Biochemist: The target is guanylate kinase, with this sequence: MAATPRGTSPVPPDARPRLTVLSGPSGVGKSTVVAHMRKEHPEVWLSVSATTRRPRPGEQHGVHYFFVSDEEMDKLIANGELLEWAEFAGNRYGTPRTAVLERLEAGEPVLLEIDLQGARQVRESMPEARLVFLAPPSWDELVRRLTGRGTEPPEVIERRLAAAKVELAAEPEFDQTLVNTSVEDVARELLALTNVV

The starting minibinder is: QPPPALRFADADSDDEYEALFERAYNLQVAPEDIADYLEENGQAEIFIRFFERYARTADRDSPFFQFLRRIYERLRQ

Predicted structure:
Amino acid sequence: MAATPRGTSPVPPDARPRLTVLSGPSGVGKSTVVAHMRKEHPEVWLSVSATTRRPRPGEQHGVHYFFVSDEEMDKLIANGELLEWAEFAGNRYGTPRTAVLERLEAGEPVLLEIDLQGARQVRESMPEARLVFLAPPSWDELVRRLTGRGTEPPEVIERRLAAAKVELAAEPEFDQTLVNTSVEDVARELLALTNVV
Amino acid sequence: QPPPALRFADADSDDEYEALFERAYNLQVAPEDIADYLEENGQAEIFIRFFERYARTADRDSPFFQFLRRIYERLRQ
């Protein structure tokens, strides 16, 4: 007699990829690393957001966004059906748990590129996710990336460095760190993590 | 549990603006939505000045830069 599907049982990590979340300080190069990886590996799925914004002409539900009412969004949040969300410009945007799980259950790699606030939400909403921190190669390199050749006024540099220190202090909240010494090398490492079961 | 609302009026440094727009980028907010919102709220000039400063030192090939550039270009129309 065959066992019936449970629908909500834990899935062993050795059979399916886990959600990989890339985060790190502003200006560290997250979008460049992800773009490089996806250029060579378009099979890595980026999620489709849910939004309370009305569709524009030509936009399709489930393709561009999952378009929902404010009441539907309230229910998604209350039921823990968003991995992370925020309000921006009078509308709410979030990452639906169900869409991510469906891809992972099919064995497909899924990457979520988000800021530190979003990553903290995912830590709570999906503790099995692999949170990856993208770090600069050194303090001096981060300064160069944020300020170019150091031509800005000292008080601007000081504010950027203080903000960067706060963001770097978040690294222990993450499961792994990748150091952004080379976009190509980091993208390869990130791809490998998206496929680890 | 509720994340802070993302508000342009509260930002008073380029680092705060960059973080705000990076969050919008990661949430997949359309550049057109942001541009329309900025115009409706009288904040287009604030963004334009921020972007012009940002562009001096930014990696112009990054997808985040291209996202900001699309906002800028729509506002300049």
């Amino acid at each position: 007699m065959a066992a019936t599907p449970r629908g909500t049982s834990p899935v062993p990590p050795d059979a399916r990829p886990r959600l990989t979340v890339l985060s790190g300080p502003s200006g560290v190069g997250k979008s460049t690393v992800v773009a490089h990886m996806r250029k060579e590996h378009p099979e890595v799925w980026l999620s489709v957001s849910a939004t309370t914004r009305r569709p524009r002409p030509g936009e399709q539900h489930g393709v561009h966004y999952f378009f929902v009412s404010d009441e539907e969004m309230d229910k998604l949040i209350a039921n823990g059906e968003l991995l992370e969300w925020a309000e921006f410009a009078g509308n709410r945007y979030g990452t639906p748990r169900t869409a991510v799980l469906e891809r992972l259950e099919a064995g497909e790699p899924v990457l979520l590129e988000i800021d530190l606030q979003g990553a903290r939400q995912v830590r709570e909403s999906m503790p099995e996710a692999r949170l990856v921190f993208l770090a600069p190669p050194s303090w001096d390199e981060l300064v160069r990336r944020l300020t170019g050749r150091g031509t800005e006024p000292p008080e601007v540099i000081e504010r950027r460095l203080a903000a960067a220190k706060v963001e770097l202090a978040a690294e222990p909240e993450f499961d792994q760190t990748l150091v952004n010494t080379s976009v190509e090398d980091v993208a390869r490492e990130l791809l490998a993590l998206t496929n680890v079961v | 549990q509720p994340p802070p609302a993302l508000r342009f009026a509260d930002a008073d440094s380029d680092d705060e603006y960059e973080a705000l727009f990076e969050r919008a980028y990661n949430l997949q907010v359309a550049p057109e939505d942001i541009a329309d919102y900025l115009e409706e709220n009288g904040q287009a000039e604030i963004f334009i000045r921020f972007f012009e400063r940002y562009a001096r030192t930014a990696d112009r090939d990054s997808p985040f830069f291209q996202f900001l550039r699309r906002i800028y270009e729509r506002l300049r129309q």

Structural biologist: Every structure and effect here is computed from a model of the complex, not measured.

Biochemist: Round one is A5V+A19R. Should I prioritize it when choosing binders to make?

Structural biologist: Yes, predicted binding rises, and this becomes the parent. In the binder's opening loop, Val5 rests against target Glu87, which alanine only grazed. In its first helix, Arg19 reaches toward target Ala163 and Glu167 as well as Ser26. Fuller packing or the nearby opposite charge could explain the gain.

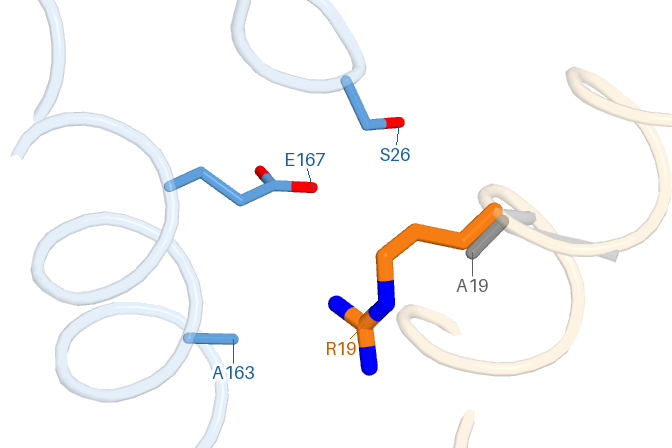
A19R near target Ser26, Ala163 and Glu167, with the old side chain gray, the new one orange and target residues blue. The close-ups each come from a single predicted structure, whose polar contacts are dashed; the text counts only contacts that most of the models share.

Biochemist: Is the binder worse than its parent after P3F+V5T+Q28A+S62N?

Structural biologist: Yes, it is predicted to bind worse, so the parent stays. Binder Gln28, in the loop after the first helix, hydrogen-bonds to the target's Ser47 backbone and to Ser49. Alanine keeps only the backbone bond to target Tyr65. That loss probably outweighs the new hydrogen bonds from binder Thr5 and Asn62 and the broader contact of Phe3.

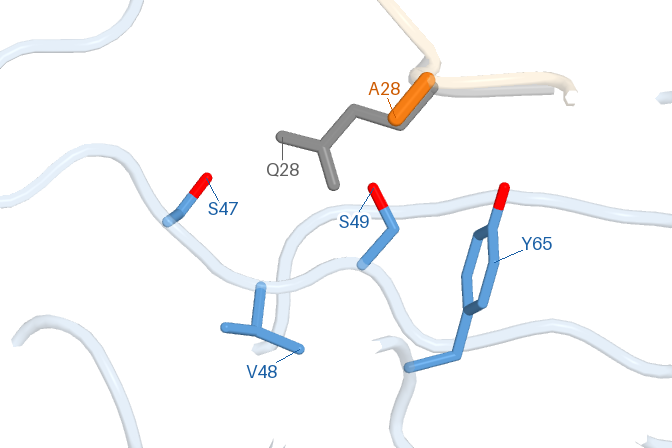
Q28A beside target Ser47, Val48, Ser49 and Tyr65.

Biochemist: Would D12E+R23E+I34V+F64L make the complex more or less stable?

Structural biologist: Less stable in the model, so we drop it. Arg23, in the binder's first helix, forms salt bridges with target Glu84 and Asp115. Glutamate loses them and puts a negative charge beside Asp115, the likeliest culprit. Binder Leu64 also loses the backbone bond to target Ser31, though Glu12 gains a salt bridge to target Arg159.

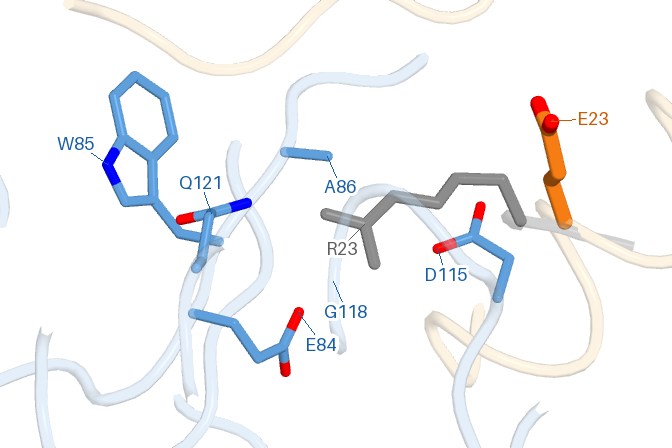
R23E with target Glu84, Trp85 and Asp115 among the surrounding residues.

Biochemist: Is P4N+D15A+E18R+A24L a gain-of-affinity combination?

Structural biologist: No, predicted affinity is about unchanged, and the parent stays. Binder Asn4 adds a backbone bond to target Glu87, and Leu24 reaches target Phe88. Meanwhile, the binder's first helix gives up the Asp15 salt bridge to target Arg160 and the Glu18 hydrogen bond to target Ser26. Gains and losses may cancel.

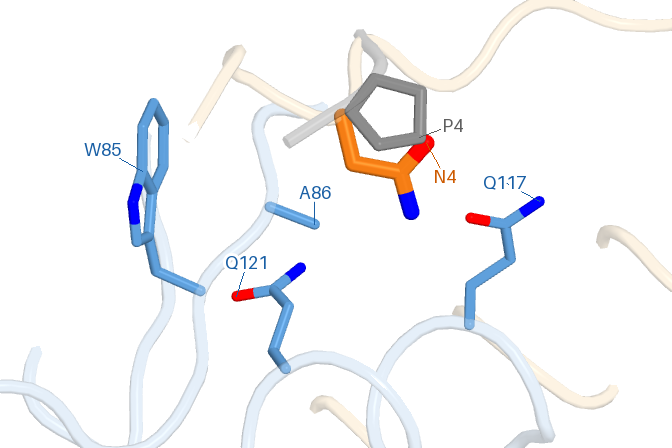
P4N near target Trp85, Ala86, Gln117 and Gln121.

Biochemist: Should F8E+E22R be a priority?

Structural biologist: No, predicted binding falls sharply, so we discard it. Glu22, in the binder's first helix, hydrogen-bonds to target Ser26 and pairs with target Lys30. Arginine does neither and brings the same charge as the lysine. Binder position 8 also leaves target Phe88, and the opening loop loses its hold on target Glu87, so the damage may be shared.

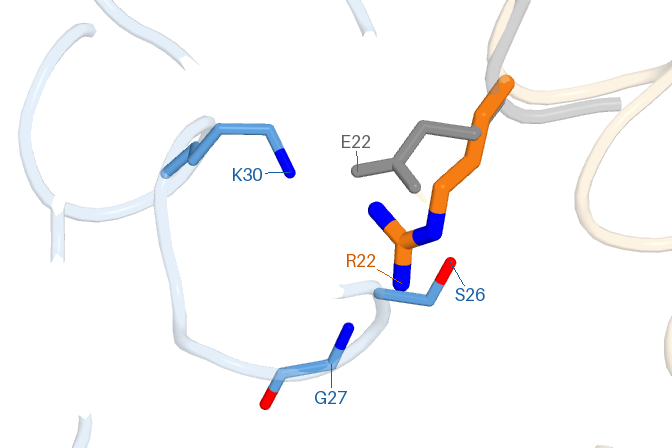
E22R beside target Ser26, Gly27 and Lys30.

Biochemist: Does S13T+A24L+D36E leave a worse binder than the parent?

Structural biologist: No, it is predicted to bind better and becomes the parent. Binder Leu24 lies against the ring of target Phe88, a natural hydrophobic partner that alanine did not steadily reach. Glu36, in the binder's second helix, keeps aspartate's salt bridge to target Arg56, while binder Thr13 just brushes target Arg159. Leucine is a plausible contributor, but round four included it without a net gain.

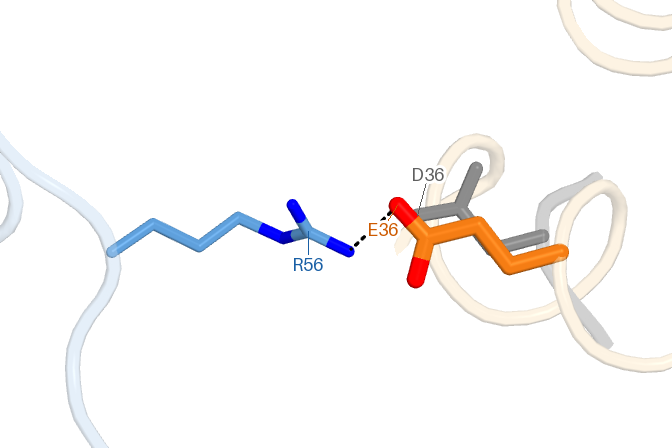
D36E beside target Arg56.

Biochemist: What would P4N+D15A+I34V do to the stability of the complex?

Structural biologist: It is predicted to be about equally stable, so we keep the parent. Binder Asn4 adds a hydrogen bond to the target's Trp85 backbone, Ala15 loses contact with target Arg160, and Val34 still meets target Phe88. Valine seems tolerable there, suggesting that round three suffered mainly from its other substitutions.

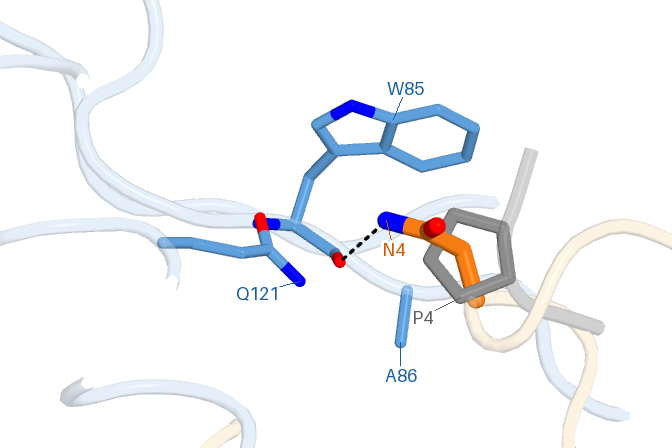
P4N near target Trp85, Ala86 and Gln121.

Biochemist: Does L24M+Y25E+L27F+A30W gain affinity?

Structural biologist: No, it greatly reduces predicted affinity and is dropped. Binder Met24 still meets target Phe88, but Glu25 trades tyrosine's contact with target Ser31 for a like charge near target Glu113. Binder Phe27 touches more of the target than leucine did, yet loses the backbone bond to Ser49. Binder Trp30 reaches target Arg56 but gives up its backbone bond to target Tyr65. Bulk may be displacing a closely fitted segment, with repulsion adding to the cost.

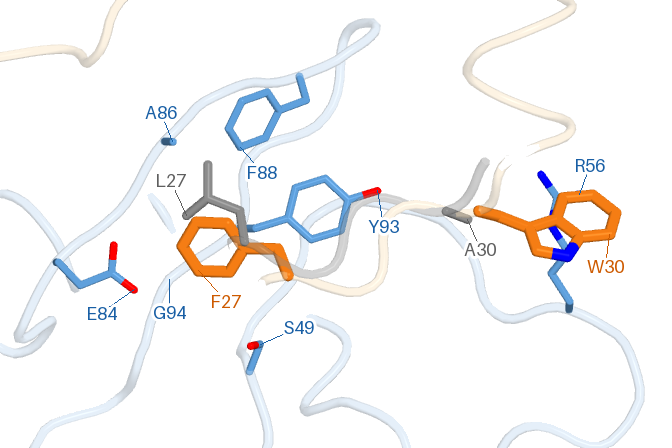
L27F+A30W with target Ser49, Arg56, Phe88 and Tyr93 among the surrounding residues.

Biochemist: Would you prioritize Q1K+F8M+A30Q+E32Y?

Structural biologist: Yes, predicted binding rises, making this the parent. Binder Gln30 keeps the backbone bond to target Tyr65 and also leans against that residue. Tyr32, in the binder's second helix, lies against target Arg56, which glutamate hardly reached; aromatic rings often suit arginine's flat, charged end. Binder Lys1 and Met8 make no lasting contact. Phe8 therefore looks dispensable, which points more toward E22R in round five, although its glutamate replacement could also have hurt.

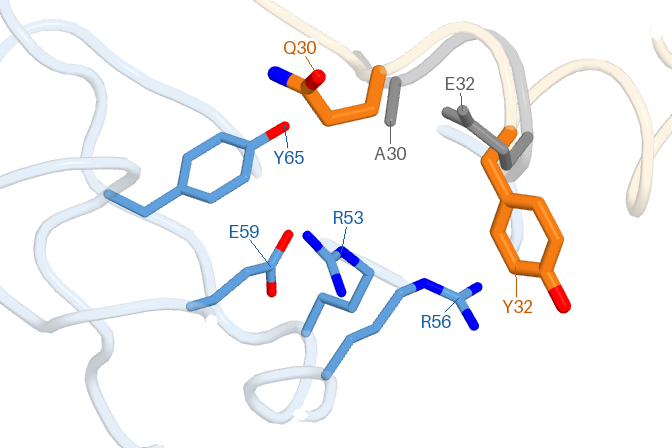
A30Q+E32Y near target Arg53, Arg56, Glu59 and Tyr65.

Biochemist: Is the binder worse after D12Y+D33W+R56T?

Structural biologist: Yes, it is predicted to bind far worse, and the parent stays. The model cannot place this variant reliably, so I can only reason from the parent. There, Asp33 in the binder's second helix bridges target Arg53 and Arg56, which a bulky, neutral tryptophan cannot do. Binder Asp12 and the binder's own Arg56 make little contact, so D33W is the main suspect.

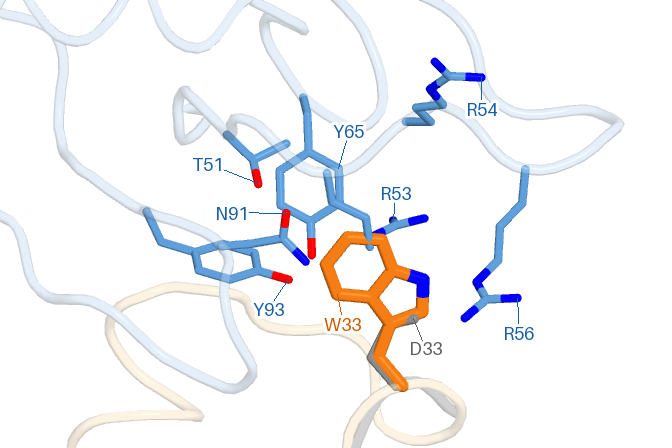
D33W near target Arg53, Arg56 and Tyr65, with the variant laid onto the parent's pose.

Biochemist: With R19F+L24I, is the complex more or less stable?

Structural biologist: Less stable by prediction, so neither is kept. Binder Phe19 skims target Ser26 and Glu167 much as arginine did, and Ile24 still meets target Phe88. The contacts don't explain the drop. Lost charge attraction or isoleucine's poorer fit to a helix might contribute.

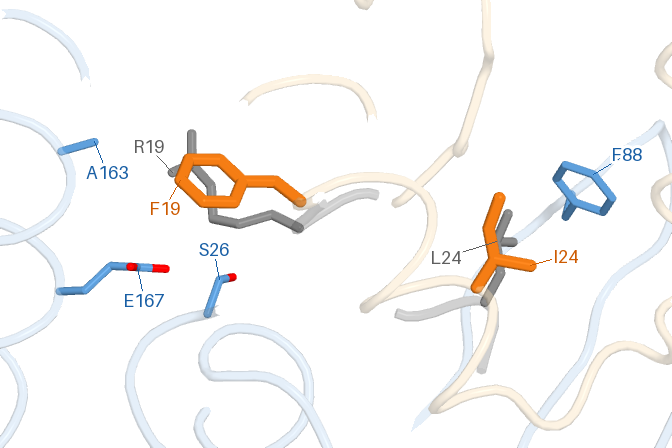
R19F+L24I near target Ser26, Phe88, Ala163 and Glu167.

Biochemist: Does P4N+Q30A improve affinity?

Structural biologist: No, computed affinity is about the same, and the parent stands. Binder Asn4 bonds to the backbones of target Trp85 and Glu87, while Pro3 slips off Trp85. Binder Ala30 loses the packing against target Tyr65 but keeps the backbone bond. Unless Asn4 compensates, glutamine's side chain adds little.

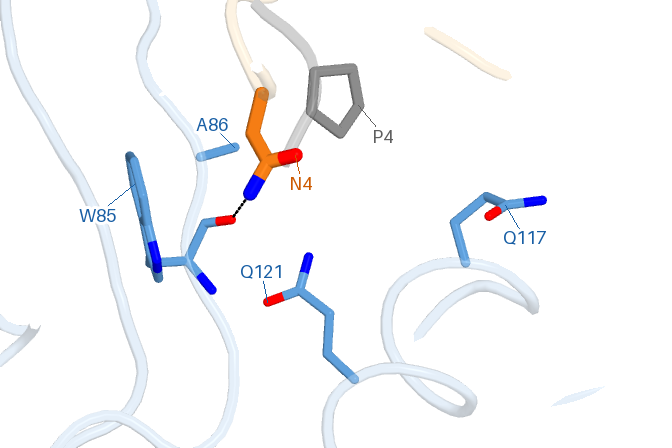
P4N beside target Trp85, Ala86, Gln117 and Gln121.

Biochemist: Should I put E22D+L24K+N26D+Y37L high on my list?

Structural biologist: No, predicted binding falls steeply, with no trustworthy pose, so we discard it. In the parent, binder Asn26 donates hydrogen bonds to the backbones of target Glu113 and Asp115. An aspartate side chain cannot, and would bring negative charge to an acidic patch. Binder Asp22 may fall short of target Lys30, while Lys24 and Leu37 alter the hydrophobic cover of target Phe88. Any of these could matter.

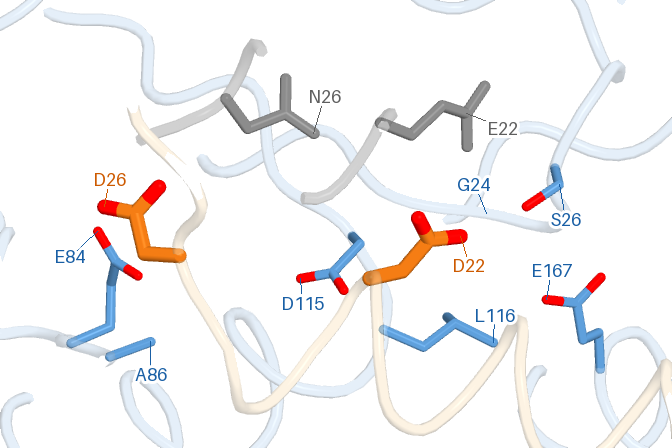
N26D+E22D near target Ser26, Glu84 and Asp115, with the variant laid onto the parent's pose.

Biochemist: Is K1Q+P4N+Q43L worse than the parent?

Structural biologist: No, it is predicted to bind about the same, and the parent is retained. Binder positions 1 and 43 have no stable target contact before or after. Asn4 again bonds to the target's Glu87 backbone, but no variant carrying it has shown a net gain.

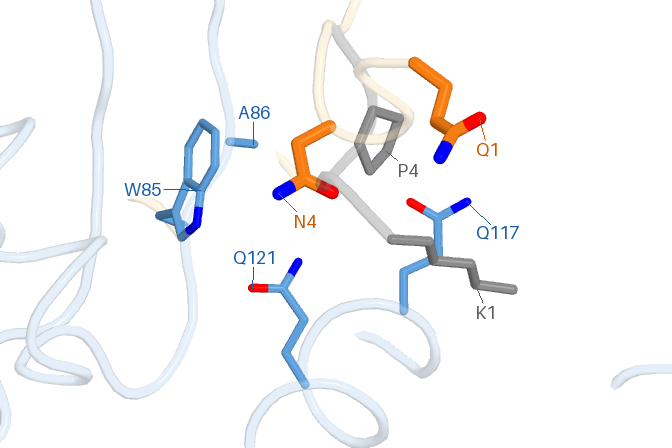
P4N+K1Q, with target Trp85, Ala86, Gln117 and Gln121 drawn.

Biochemist: Would L6F+Q30R+E36D stabilize or destabilize the complex?

Structural biologist: The model makes it less stable, so the parent stays. Binder Phe6 keeps leucine's contacts, and Asp36 still pairs with target Arg56. Binder Arg30 gains a bond to the target's His64 backbone, but loses its backbone bond to target Tyr65 and sits near target Arg53. Binder Arg74 also ends up near target Arg56, so repulsion among arginines is a plausible cause.

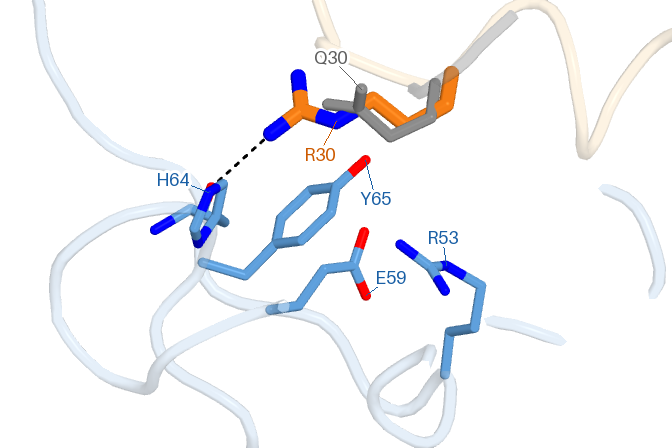
Q30R near target Arg53, Glu59, His64 and Tyr65.

Biochemist: Which design comes out best overall?

Structural biologist: The one from round nine, carrying Q1K+A5V+F8M+S13T+A19R+A24L+A30Q+E32Y+D36E. It has a confidently modelled interface and is predicted to bind far better than the start. Its sequence is: KPPPVLRMADADTDDEYERLFERLYNLQVQPYDIAEYLEENGQAEIFIRFFERYARTADRDSPFFQFLRRIYERLRQ

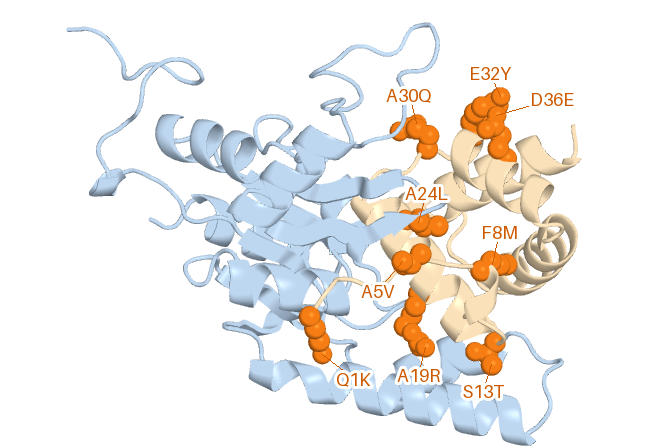
The whole final complex, with the target pale blue, the binder pale orange and side chains that differ from the start as orange spheres.

Biochemist: So what does this target want from a binder?

Structural biologist: Substitutions came in groups, so individual roles are inferred. The predictions favor an interface centered on binder positions 22 to 37, with charges matched locally: Glu22 for target Lys30, Arg23 for target Glu84 and Asp115, Asp33 for target Arg53 and Arg56, and an acid at 36 for that same Arg56.

They favor neutral amides at binder 26 and 28 to hydrogen-bond with the target's backbone, and leucine at 27 against target Tyr93. Binder Leu24, Val29, Ile34 and Tyr37 give target Phe88 hydrophobic cover, and Tyr32 adds a ring against target Arg56. Binder Val5 and Arg19 are worth keeping, while positions 1, 4 and 43 appear permissive.

They disfavor reversing the charge at binder 22 or 23, adding acids at 25 or 26, putting arginine at 30, trimming Gln28, and placing large rings at 27, 30 or 33. Extra contacts do not appear to make up for disturbing those central salt bridges and hydrogen bonds.